A lone methionine sat among arginines at the site chosen on the YlxR domain-containing protein from Campylobacterales, a hydrophobic spot on a strongly basic surface.

The target sequence was: MSNPIRMCVVCRERFEQRQLIRLQYKDSKLSLFNGQGRSFYICKNCQNTPKLINSIARICKIDKKYKENLKESLKEIFI

The 70-residue minibinder started as: HPSYFTYREMYLVAKAMGGKSRAMREFIRLYDKKLAGKASEDDMYELDVLYNEILDEHGPEVLRVFRRLQ

Computed backbone of the complex, before any changes:
Amino acid sequence: MSNPIRMCVVCRERFEQRQLIRLQYKDSKLSLFNGQGRSFYICKNCQNTPKLINSIARICKIDKKYKENLKESLKEIFI
Amino acid sequence: HPSYFTYREMYLVAKAMGGKSRAMREFIRLYDKKLAGKASEDDMYELDVLYNEILDEHGPEVLRVFRRLQ
Repeated sequence: MSNPIRMCVVCRERFEQRQLIRLQYKDSKLSLFNGQGRSFYICKNCQNTPKLINSIARICKIDKKYKENLKESLKEIFI
Repeated sequence: HPSYFTYREMYLVAKAMGGKSRAMREFIRLYDKKLAGKASEDDMYELDVLYNEILDEHGPEVLRVFRRLQ
């Protein structure tokens, strides 16, 4: 059982890790963390904020012309 | 707060551990850049990611070192 504290990279607030969604960006695809590659954490409150897409694009160095692909991936993750 | 690190505290811990991981070395480099007034907004986002990465990779040891620096 893990209860470590991590930071949401959008709002920069602290949460228990189990309260955060951990994502990864690998092979040009955003997905839930599966143990490989670089990861980051998003809190539930930031899942619907306007800053979410921009924050993820900057962290993953994704060109703005591919932001619509990013939005679609996020919809699939946060259902 | 005992279970929370400021960025300065993480910087001091990473230096005390000799920058033994890639994430620690990058955190130190970017934090030095921040102290010099030269960190970009992208650098600040990178610090946030590295902060969590250090805890993911070395959390227990980081906590022990931090407590000893208190």

The binder's third helix lay across this site, presenting acidic side chains to the target's Arg6, Arg12, Arg22, Arg38 and Arg58, while the binder's Tyr7, Tyr51 and Asn52 gathered around that methionine, Met7. Nothing was tested at the bench; all structures and effects on binding were computed.

The first step, E41Q in the third helix, performed on a par with the parent sequence in silico and was not kept. Glutamine still rested against target Arg58 but gave up the glutamate's salt bridge, suggesting that this charge pair was dispensable.

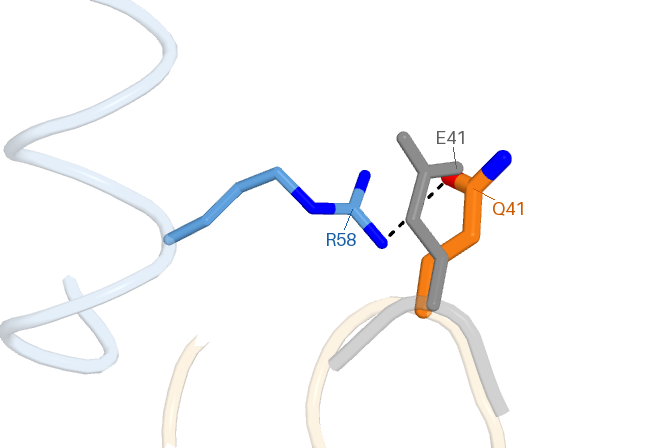
E41Q beside target Arg58, with the old side chain in gray, the new one in orange and the target in blue. These views use one predicted model apiece and draw its polar contacts as dashes; the description keeps to bonds found in a majority of the models.

L50A, in the same helix, outperformed the parent sequence by a wide margin and was carried forward. Leucine had only grazed target Arg38, and alanine made no lasting contact. Elsewhere, binder Tyr45 gained a hydrogen bond to target Ser55 and binder Glu46 a salt bridge to target Lys61, while binder Glu53 lost its bridge to Arg38. Removing bulk may have let the helix settle more favorably.

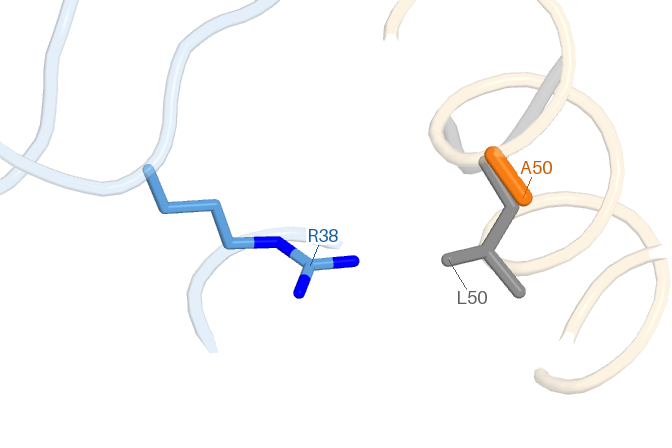
L50A, shown with target Arg38.

With D56Q, the design underperformed badly. The aspartate had bridged the target's Arg6 and Arg22 and lain against its Tyr41, forming a hydrogen bond there too. The variant could not be placed reliably on the target, probably because a longer, neutral amide was a poor substitute for a carboxylate between arginines.

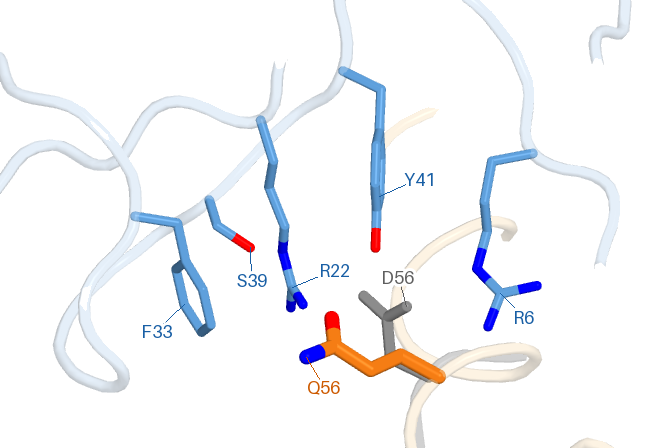
D56Q laid onto the earlier design's pose, with target Arg6, Arg22 and Tyr41.

D48F also fell far short of the parent sequence. Binder Asp48, midway along the third helix, had touched target Met7 and paired with target Arg12. Phenylalanine removed the charge and added a large ring, and either could explain why no convincing binding mode emerged.

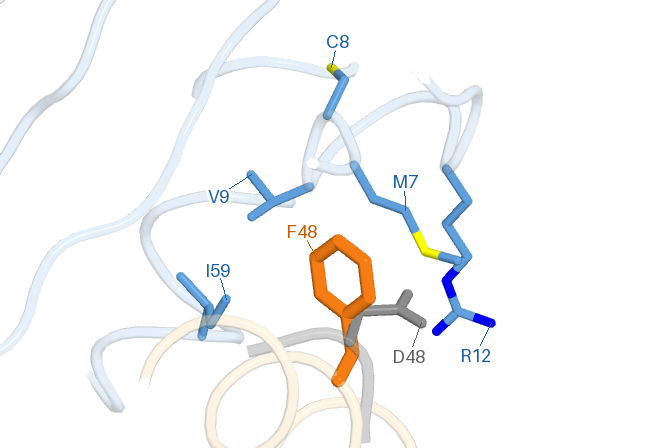
D48F among target Met7, Val9, Arg12 and Ile59.

The next mutation, E46F, strongly underperformed in silico. The ring found contacts with the target's Arg38, Phe40 and Ile59, but the glutamate's salt bridges to Arg38 and Lys61 disappeared, and binder Tyr45 shifted its packing from target Ser55 toward Val9 and Arg12. Apparently the added hydrophobic contact could not repay the lost charge pairing and the rearrangement.

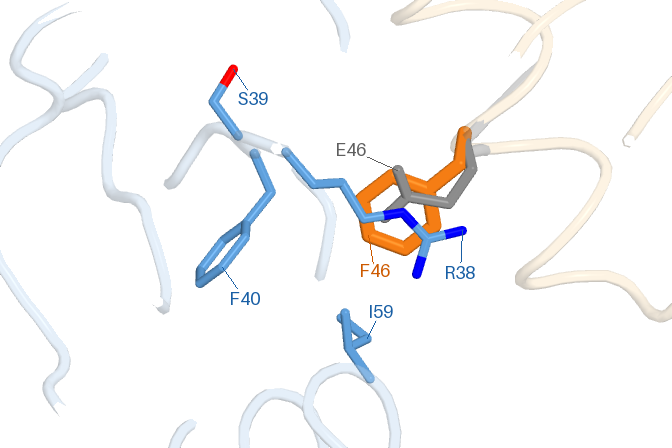
E46F with target Arg38, Phe40 and Ile59, the old binder laid onto the new pose.

Y45D underperformed by a large margin. The binder's tyrosine had stretched across the target's Ser55, Arg58 and Ile59, hydrogen bonding to the serine. Aspartate formed salt bridges with target Arg12 and Arg58, yet it lost Ser55, and binder Asp42 lost its own bridge to Arg58. Even on this basic surface, an extra acid seemed worth less than the ring.

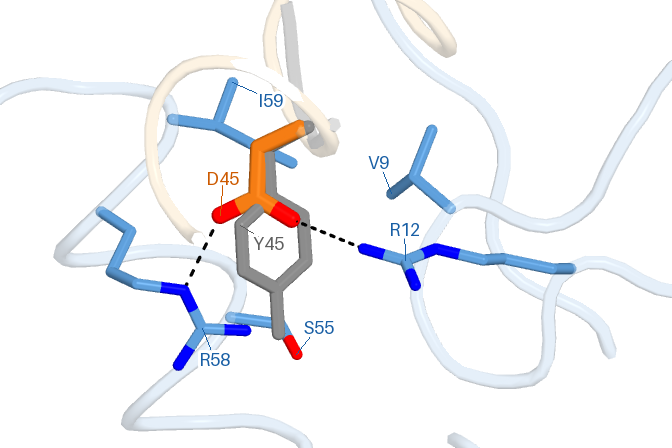
Y45D amid target Arg12, Ser55, Arg58 and Ile59.

E41D left the design far behind the parent sequence. The shorter acid scarcely reached target Arg58, while binder Tyr45 lost contact with target Ser55 and binder Tyr51 with target Met7. Since glutamine had been tolerated here, albeit before L50A, reach probably mattered more than charge.

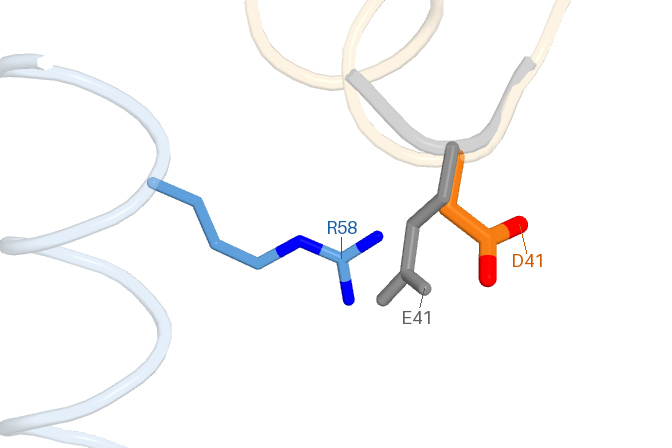
E41D next to target Arg58.

F5P, in the binder's N-terminal loop, outperformed the parent sequence and was retained alongside L50A. The backbone hydrogen bond to target Arg14 survived. Binder His1 now settled against target Ile5 and Arg14, and binder Tyr4 moved from Arg14 to target Pro4, although binder Asp48 left Met7 and binder Tyr51 lost a hydrogen bond to Arg14. Proline restricts the backbone and may have steadied a useful loop conformation.

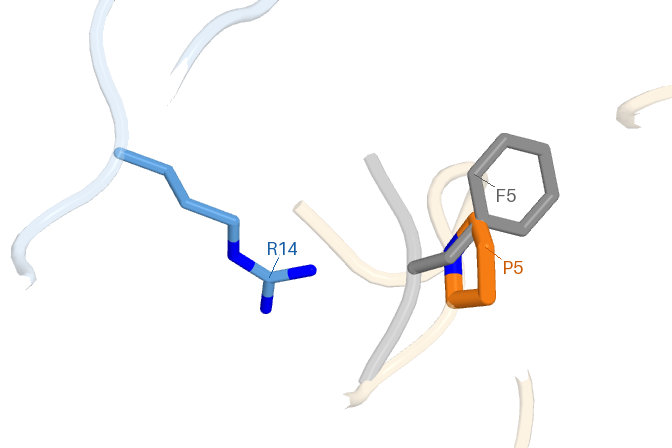
F5P alongside target Arg14.

On this background, Y45V underperformed in silico. Valine preserved contact with the target's Arg58 and Ile59 but offered neither packing nor a hydrogen bond to Ser55. A small hydrophobic group seemed to do only part of the tyrosine's job.

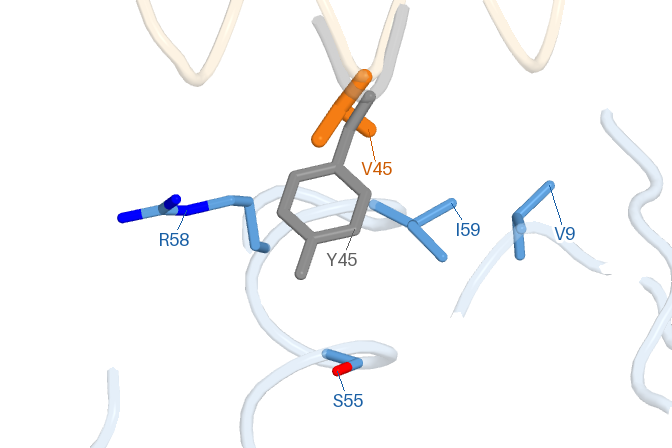
Y45V with target Val9, Ser55, Arg58 and Ile59.

Y45D was then repeated with the binder's Pro5 in place, and it underperformed again, though less severely. As before, it bridged target Arg12 and Arg58, while the Ser55 contacts and binder Asp42's bridge to Arg58 were lost. The neighboring acids may have competed for the same arginine.

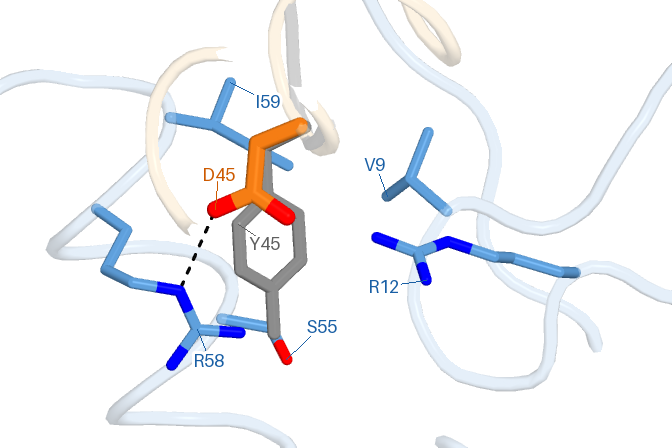
Y45D facing target Val9, Arg12, Ser55, Arg58 and Ile59.

Another mutation there, Y45R, underperformed heavily. The tyrosine's fit over target Ser55, Arg58 and Ile59 gave way to a complex with no well-defined arrangement. Repulsion from the target's nearby Arg12 and Arg58 was a plausible cause.

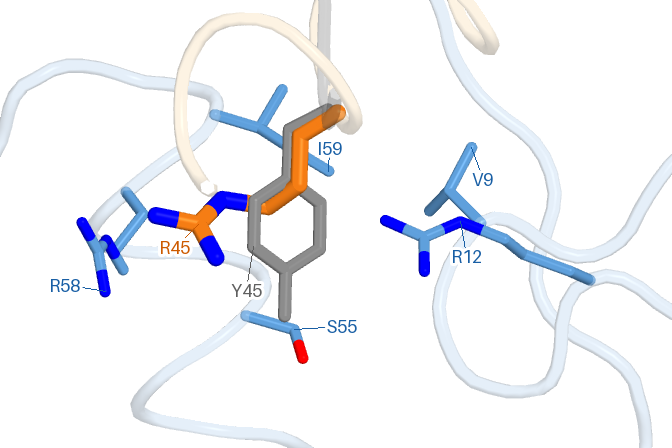
Y45R laid onto the earlier design's pose, with target Arg12, Ser55, Arg58 and Ile59.

L55E, toward the end of the third helix, greatly underperformed the parent sequence. Like leucine, glutamate lay against target Arg6 and hydrogen bonded to it through the backbone, but it gained no salt bridge. The local contacts thus did not explain the drop. Farther away, binder His1 lost its packing with target Ile5 and Arg14, and binder Tyr4 with target Pro4, which may have contributed.

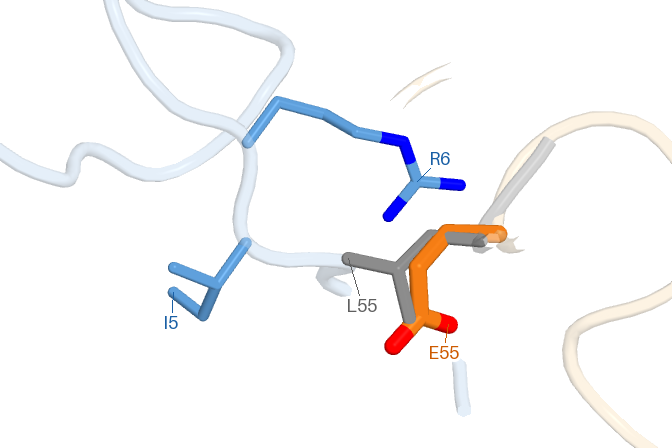
L55E near target Ile5 and Arg6.

The D42I variant underperformed sharply as well. Binder Asp42 had formed a salt bridge with target Arg58, and with isoleucine the binder's placement became uncertain. A branched hydrocarbon presumably suited this charged patch poorly.

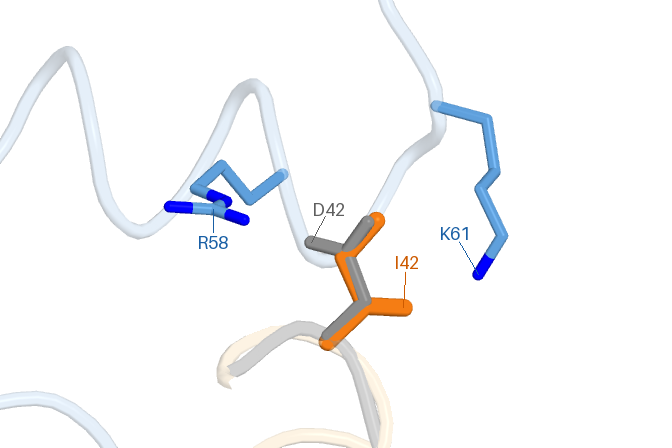
D42I laid onto the earlier design's pose, with target Arg58 and Lys61.

In the first helix, Y7L outperformed the parent sequence in silico and was adopted. Leucine sat against target Met7 as tyrosine had. Binder Asp48 exchanged contact with target Val9 for Met7, and binder Leu55 lost its backbone hydrogen bond to target Arg6. The smaller aliphatic side chain may have fitted the methionine better, though the contacts alone did not establish that.

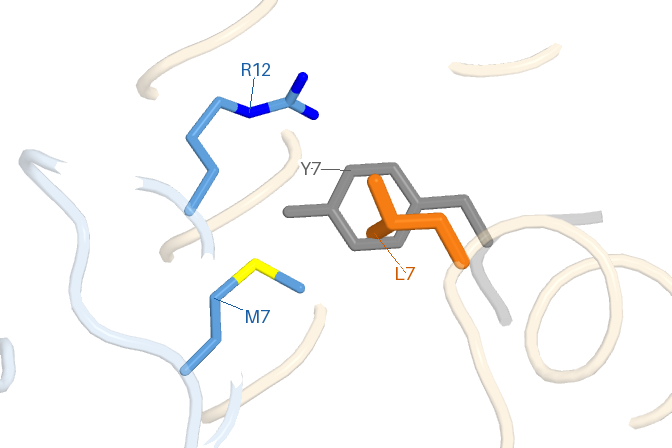
Y7L with target Met7 and Arg12.

M44F, back in the third helix, came out level with the parent sequence and was set aside. Methionine and phenylalanine each merely brushed target Arg12, and the return of binder Leu55's backbone hydrogen bond to target Arg6 brought no evident benefit.

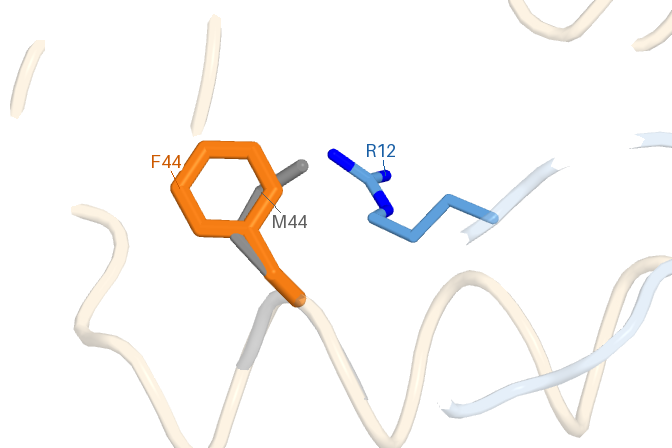
M44F beside target Arg12.

Y51V underperformed by a wide margin. The binder's tyrosine had leaned on target Met7, whereas valine made no persistent contact. The N-terminal loop also rearranged, with binder Tyr4 moving onto target Arg6, Met7 and Arg14 and binder His1 releasing Arg14. Valine was probably too short, and its branching is also less favorable in a helix.

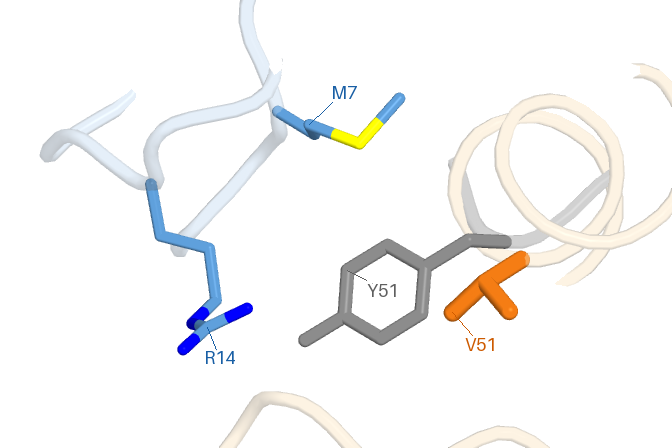
Y51V with target Met7 and Arg14.

M44H made no appreciable difference in silico, so the parent sequence stood. Histidine, too, only skimmed target Arg12, consistent with a position on the fringe of the interface.

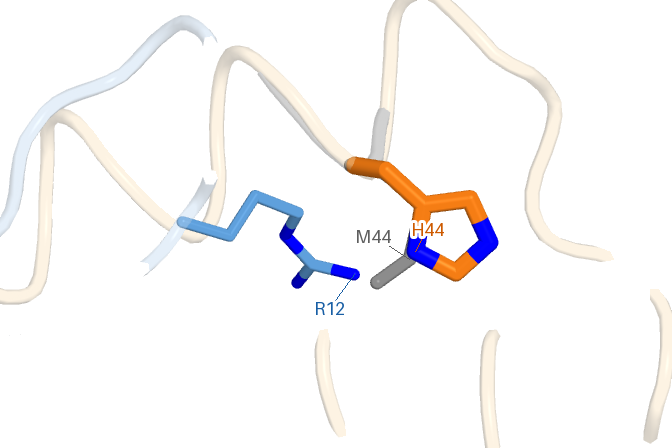
M44H near target Arg12.

D48N underperformed the parent sequence. Asparagine stayed against target Met7, added contact with Val9 and hydrogen bonded to the backbone of target Cys8. However, the salt bridge to target Arg12 was gone, as was binder Asp56's packing on target Tyr41. Together with D48F, this suggested that the charge mattered, and that a small polar replacement did less harm than a ring.

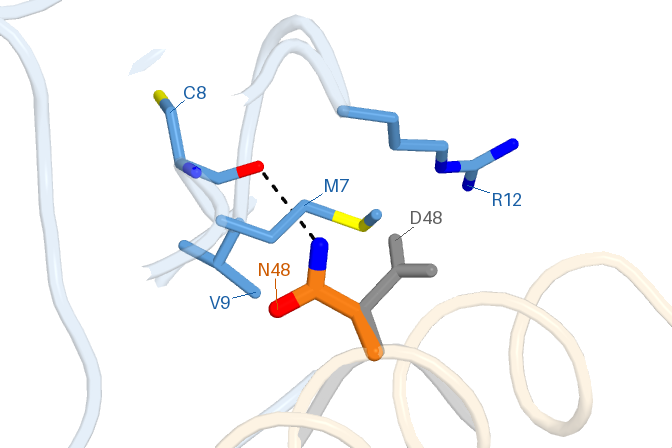
D48N among target Met7, Cys8, Val9 and Arg12.

The best design overall combined L50A, F5P and Y7L. It far outperformed the start in silico, and its interface was predicted with confidence.

Its sequence was: HPSYPTLREMYLVAKAMGGKSRAMREFIRLYDKKLAGKASEDDMYELDVAYNEILDEHGPEVLRVFRRLQ

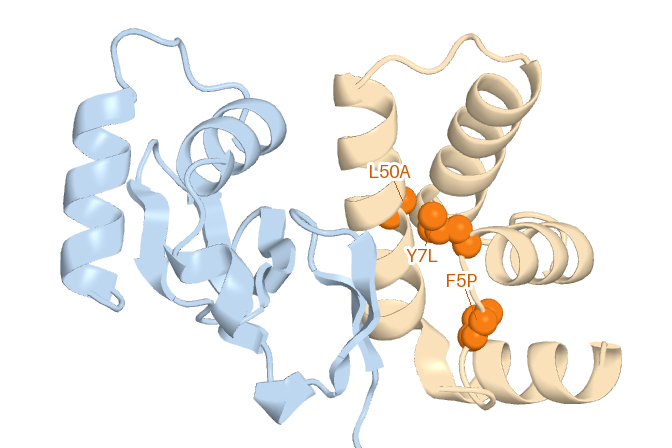
The whole final complex, with the target in pale blue, the binder in pale orange and side chains that differ from the start as orange spheres.

For this target, the predictions favored a helix with precisely placed acids: binder Asp42 against target Arg58, Glu46 against Arg38 and Lys61, Asp48 against Arg12, and Asp56 against Arg6 and Arg22. Binder position 41 appeared to need length more than charge, while position 44 tolerated both rings tried. Tyrosine was preferred at binder position 45, spanning target Ser55, Arg58 and Ile59, and leucine at position 55, against target Arg6. Target Met7 was best served by the binder's Leu7 and Tyr51, with Asn52, which was never varied, hydrogen bonding to its backbone. Alanine at binder position 50 and proline at position 5 seemed to help indirectly.

Predicted binding suffered when the acids at binder positions 42, 46, 48 or 56 were neutralized, when position 41 or 51 was shortened, or when arginine faced the basic surface from position 45. Extra acids in place of Tyr45 or Leu55 were also disfavored, so the predictions supported matching the target's charge only where the existing packing was preserved.